Substitutions in a minibinder against a Sorangium cellulosum DUF6968 protein

A helix-borne methionine offers its flexible, nonpolar side chain at the site studied here on the target, a DUF6968 domain-containing protein from Sorangium cellulosum. The site also takes in helical leucines and glycines and a more polar set of strands. The binder, a 74-residue miniprotein, meets this surface with its first and fourth helices. All structures and outcomes described here are computational predictions, judged at the interface, and none is a measurement.

Target sequence: MHLPIAERELTLKRPDGTEQAIRVLLWKPEFRHERGWEVDFEIRGPGGEVTRSHGSGLDAFQALYGALHMIPILMDGLSALGQVSAHEDDWHWFPAIPQLTKPTPGKPHSE

Starting binder: SLAFEFVRMPVRRSAEFREKVARGELTSEEDVRAFFERFLREHPGKVASPRFRESLKRLLDLMIWEFNVALARQ

Here is the predicted structure of the unmutated complex.
Amino acid sequence: MHLPIAERELTLKRPDGTEQAIRVLLWKPEFRHERGWEVDFEIRGPGGEVTRSHGSGLDAFQALYGALHMIPILMDGLSALGQVSAHEDDWHWFPAIPQLTKPTPGKPHSE
Amino acid sequence: SLAFEFVRMPVRRSAEFREKVARGELTSEEDVRAFFERFLREHPGKVASPRFRESLKRLLDLMIWEFNVALARQ
């Protein structure tokens, strides 16, 4: 089992003032037979929950972009429960990944 | 729990999407958009924050991207 290559601690502050810890973990890109490149990630919390998924791509960079694109979506999902914050700030610090949509035959070109 | 649904549901739907692409049940970007629209109609998070609703548009972008990656690998 490899160590994660990145992690971030966040806090979910609920309207009643309760604070719950969240950790986001990311692993190195791996090529997997018949699936291609994947980058695993985990979200731990709130309440001890663990959710796992991955980004996918034709190379390690695309898989990494996929994972980093999904993570902020999930953090914004948690914002339905309260304020999700990192680094004593009022947001989670996962910016949107630019240039996710790349032109290929039959695909829309990024505008 | 409710926290489960706001995180677990997008993850579960992404996995379902990936399986449908692999089985050839989605063959065009229009099919991907239809899958996403069905997800939105069924998602209990219709009362979710404006931030979450906006970021769900990015989930569609990710699904289209993954669909096109799957086509490129064929």

Each mutant is compared with the parent, meaning the best design up to that point. Substitutions always refer to the binder.

The first mutant, E29D, shortens a glutamate in helix 2 that has no consistent contact with the target. It is a far poorer predicted binder than the parent and cannot be placed reliably on the target. The contacts do not explain this, although aspartate's lower helix propensity may play a part.

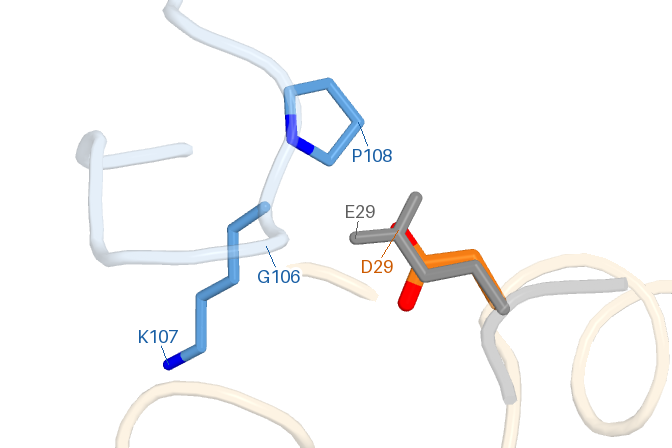
E29D overlaid on the parent's pose near target G106, K107 and P108, with the old side chain gray, the new one orange and target residues blue. Only one of the repeated predictions is pictured each time, with dashes for its possible hydrogen bonds; some don't hold up in repeat predictions, and the text doesn't count them.

V11W enlarges a helix 1 valine that lies against target strand residues T51 and S53 and helix residue L74. The result is a much poorer predicted binder, with no dependable binding mode. The space between strand and helix probably cannot hold an indole ring.

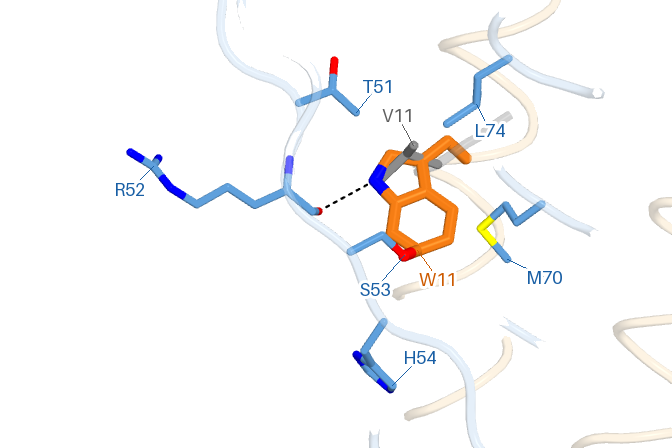
V11W with target T51, R52, S53, H54, M70 and L74.

V11L+D61Q makes a smaller addition at the same valine and neutralizes a helix 4 aspartate that only grazes target H69, L100 and T101. This too is a far poorer predicted binder, and its placement is uncertain. A tight size limit at position 11 would fit both leucine and tryptophan, but D61Q may share the blame.

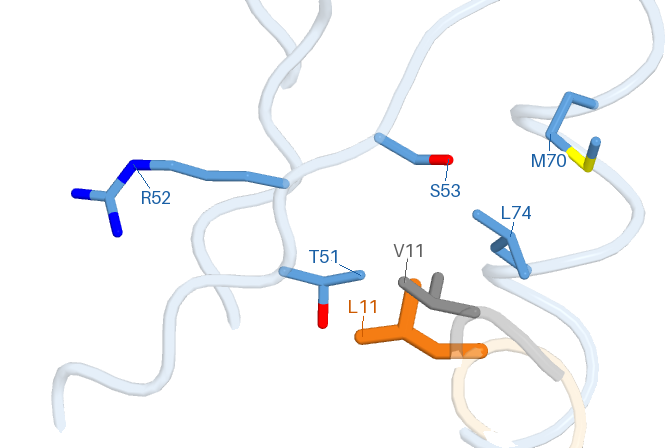
V11L with target T51, R52, S53, M70 and L74.

E29W+D61M puts hydrophobic side chains in place of two acids, one without a stable target contact and the other at the fringe of the interface. The pair gives a far poorer predicted binder that settles into no clear position. The parent's sparse contacts at these residues offer no explanation.

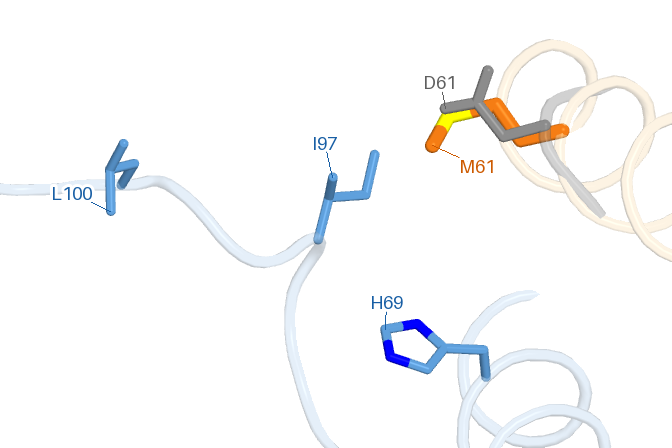
D61M with target H69, I97 and L100.

In R18Q+E66I, the helix 1 arginine being replaced rests on target H54 and hydrogen bonds to its side chain and backbone, while the helix 4 glutamate just brushes target S56. The mutant is a much poorer predicted binder and lacks a trustworthy model of the complex. Glutamine may be too short to keep the bonds to the strand, though its effect cannot be separated from that of E66I.

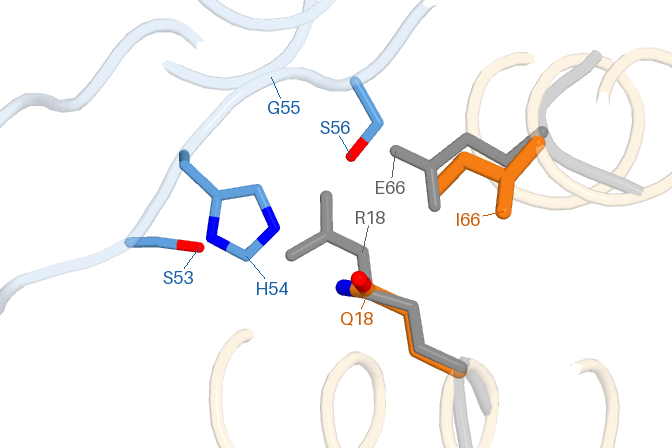
R18Q+E66I overlaid on the parent's pose, with target S53, H54, G55 and S56.

F6Y+L59E alters a helix 1 phenylalanine lying over target G77, A80 and L81, and a helix 4 leucine that touches target M70, the site's methionine. A far poorer predicted binder results, with its orientation unresolved. Both substitutions bring polar groups to nonpolar surface, where shedding their water is likely to be costly.

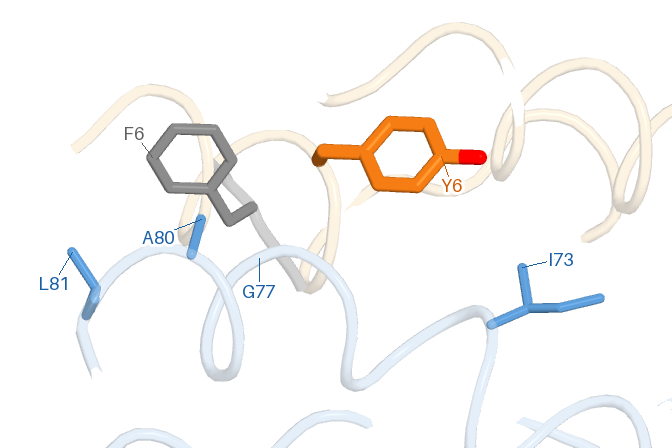
F6Y with target I73, G77, A80 and L81.

L59Q changes only the leucine beside target M70, this time to an uncharged amide. On its own it makes a far poorer predicted binder, again without a reliable placement. Position 59 therefore appears to need a hydrophobic side chain, since even a neutral polar one of similar size is not tolerated.

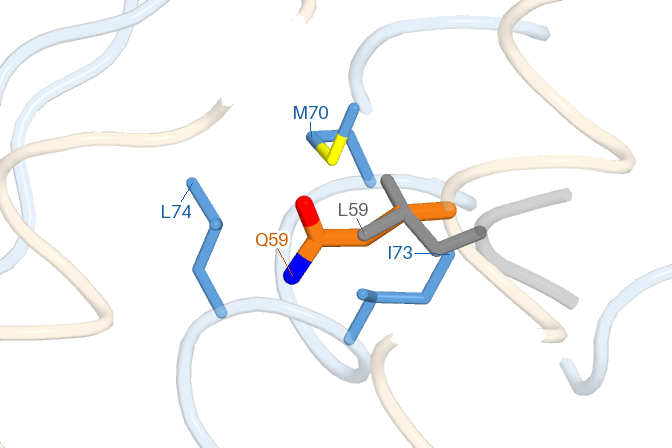
L59Q with target M70, I73 and L74.

L62K+N68Q replaces a helix 4 leucine seated on target H69 and M70, along with an asparagine that has no regular partner on the target. This mutant is a much poorer predicted binder, and no convincing complex emerges. Burying a charge beside the methionine is a plausible cause, although L62K is not tested alone.

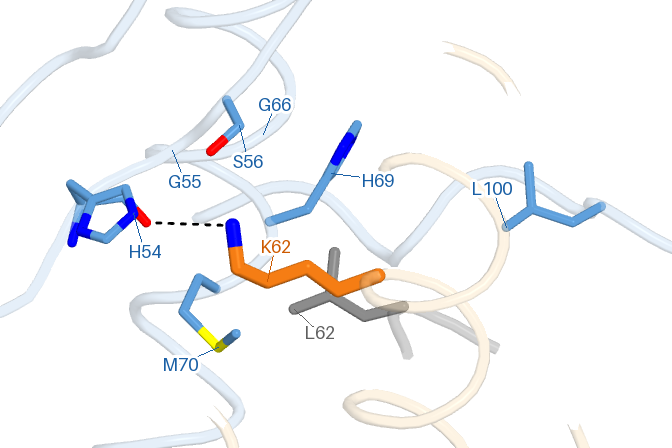
L62K with target H54, G55, S56, G66, H69, M70 and L100.

S14M+V69I lengthens a helix 1 serine that scarcely reaches target M70 and a helix 4 valine that contacts target G57 and L58. The mutant is a better predicted binder and becomes the parent. Binder M14 now packs against target M70, and I69 keeps the valine's partners. Elsewhere, binder F4 gains target I43, binder R73 hydrogen bonds to the backbone of target G57, and binder A72 loses target L58. Fuller nonpolar packing around the target methionine is a likely benefit, but either substitution could be responsible.

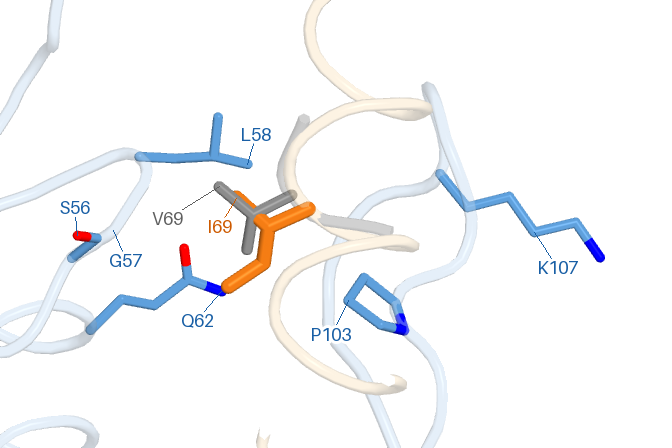
V69I with target S56, G57, L58, Q62, P103 and K107.

R18Y+L59R exchanges the arginine, which in this parent hydrogen bonds to target S53 and H54, and the leucine, which now leans on target I73. The outcome is a far poorer predicted binder whose position on the target is indeterminate. Tyrosine probably cannot reproduce the arginine's bonds, and a charge at position 59 runs against the hydrophobic preference suggested by L59Q.

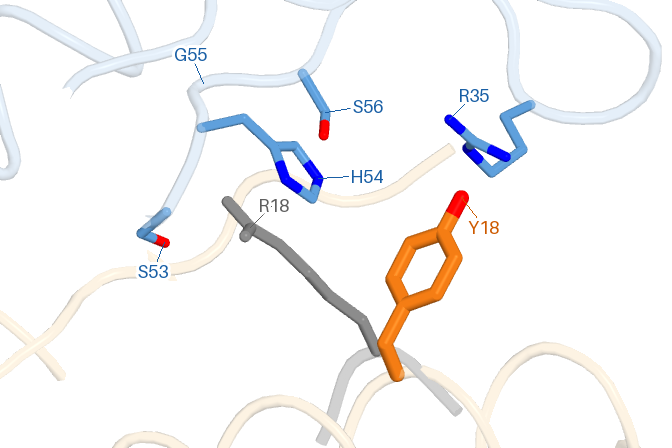
R18Y overlaid on the parent's pose, with target R35, S53, H54, G55 and S56.

S55A+W65R acts on helix 4, where the serine touches target I73 and D76 and the tryptophan covers target Q62, G66 and L100. Together they yield a better predicted binder, and both are carried forward. A55 retains the serine's contacts, while R65 stays against target L100 and hydrogen bonds to the backbone of target S56 and Q62. Binder F4 trades target P46 for V50, and binder I69 and A72 pick up target Q62 and L58, respectively. Binder R18 loses its bond to the target H54 side chain, as does binder R73 to the target G57 backbone. Arginine's reach to backbone carbonyls and alanine's helix propensity could each contribute.

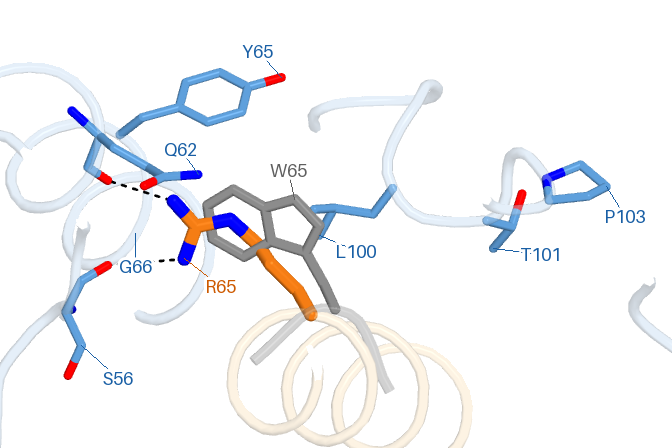
W65R with target S56, Q62, Y65, G66, L100, T101 and P103.

S49I replaces a loop serine, just ahead of helix 4, that makes only glancing contact with target A80. This single substitution produces a better predicted binder and is kept. I49 packs against target A80, and binder L59 regains target I73, while contacts lapse between binder V11 and target T51 and between binder A72 and target L58. The branched side chain probably helps by extending nonpolar coverage to the end of the target helix.

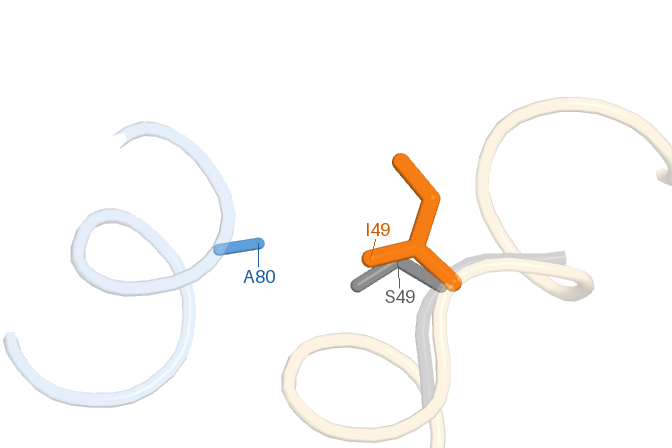
S49I with target A80.

F6Q+M14G changes two helix 1 residues, the phenylalanine on target A80 and L81 and the methionine on target M70. The mutant is a far poorer predicted binder, with no well-defined docking arrangement. Both substitutions remove hydrophobic surface and glycine may also loosen the helix, so either could account for the loss.

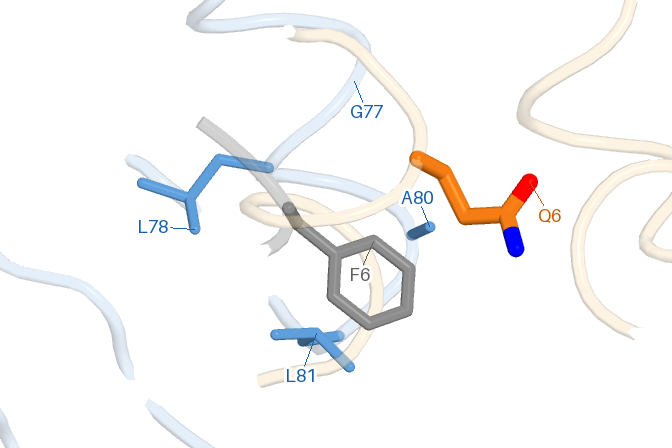
F6Q overlaid on the parent's pose, with target G77, L78, A80 and L81.

F4N+F52R replaces a helix 1 ring spread across target I43, R44, G45, E49, V50 and T51, and a helix 4 ring lying on target G77. It is a much poorer predicted binder. N4 keeps only target E49, and R52 has no lasting target contact. Binder V7 and V11 move into contact with target T51, V11 also with S53, but binder S1 loses its bonds to target E49 and binder R51 leaves target A80. Flat rings seem to suit these glycine-containing surfaces better than polar side chains do.

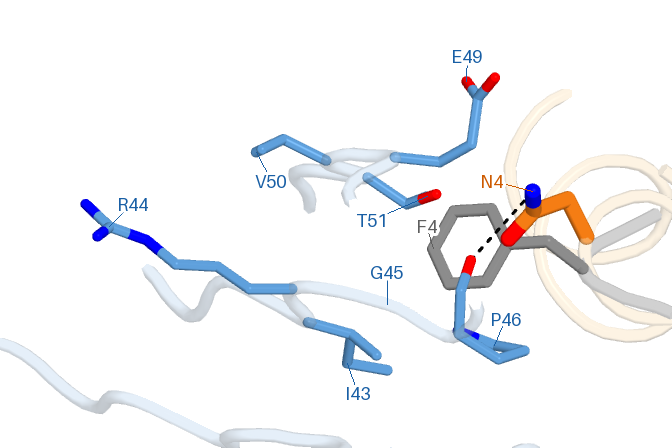
F4N with target I43, R44, G45, P46, E49, V50 and T51.

S1E+R65W changes the N-terminal serine, which hydrogen bonds to target E49 through both backbone and side chain, and restores tryptophan where arginine bonds to the target Q62 backbone. This is a poorer predicted binder than the parent. E1 keeps only the backbone bond, and W65 lies against target Q62, Y65, G66 and L100 without a hydrogen bond. Binder V7 and V11 gain strand contacts, while binder F4 loses target R44 and binder L59 loses target I73. Repulsion between the glutamates, loss of the arginine's bond, or both may be at work.

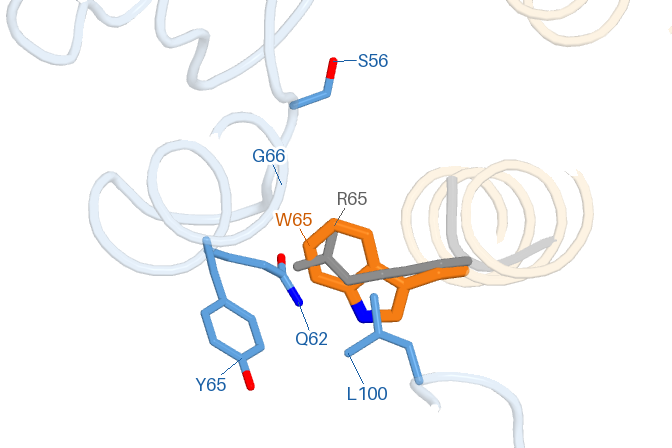
R65W with target S56, Q62, Y65, G66 and L100.

R18Q+E66A shortens the arginine bonded to target S53 and the H54 backbone, and trims a glutamate that skims target H54 and S56. It proves a far poorer predicted binder that cannot be positioned with confidence. Every mutant lacking R18 fares this way, which suggests that its bonds to the strand matter, although each carries a second substitution.

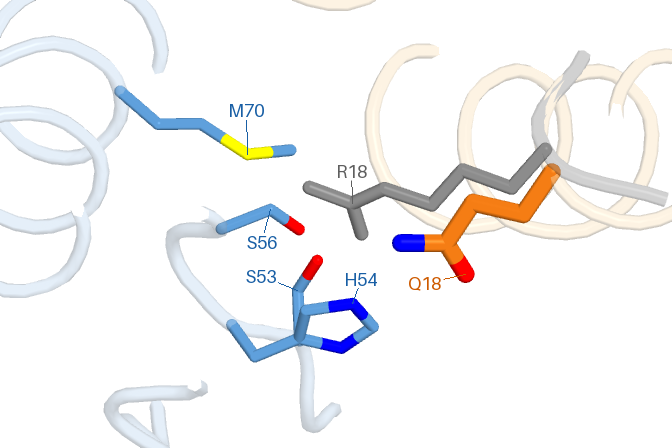
R18Q overlaid on the parent's pose, with target S53, H54, S56 and M70.

The best design overall is S14M+S49I+S55A+W65R+V69I. It is a far better predicted binder than the starting design, and its interface is modelled with confidence.

Final binder: SLAFEFVRMPVRRMAEFREKVARGELTSEEDVRAFFERFLREHPGKVAIPRFREALKRLLDLMIREFNIALARQ

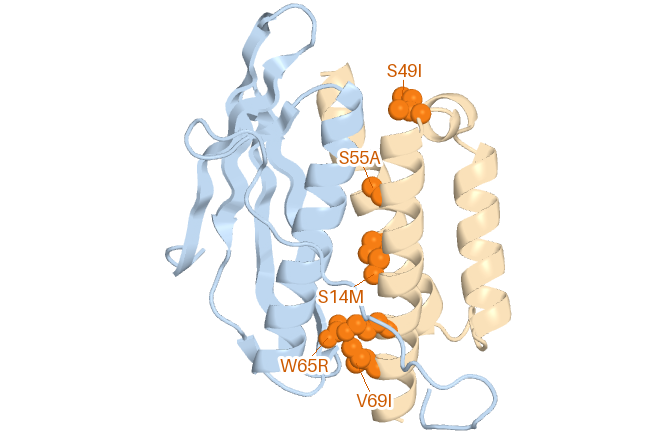
The final complex, with the target pale blue, the binder pale orange and side chains that differ from the start as orange spheres.

Against this target, the predictions favor a hydrophobic binder face along the helix running from target M70 to L81. Binder M14 and L62 cover target M70, binder V11 and L59 meet target L74 and I73, and binder F52, F6 and I49 cover the stretch from target G77 to L81. Single substitutions give the firmest evidence, favoring valine over tryptophan at position 11, leucine over glutamine at 59 and isoleucine over serine at 49.

Around this face, the paired substitutions suggest an aromatic ring at binder position 4 for the target strands, and long hydrogen bond donors, arginines at 18 and 65, for the backbone at target H54 and Q62. The favored design also has a small A55, sets I69 against target G57 and L58, and pairs binder R8 and R58 with target E49 and D76 in salt bridges that no mutant tests. The predictions argue against extra bulk at binder position 11, polar or charged groups at 4, 6, 52, 59 and 62, and possibly an acid next to target E49. They also favor keeping binder E29, for reasons its contacts do not reveal.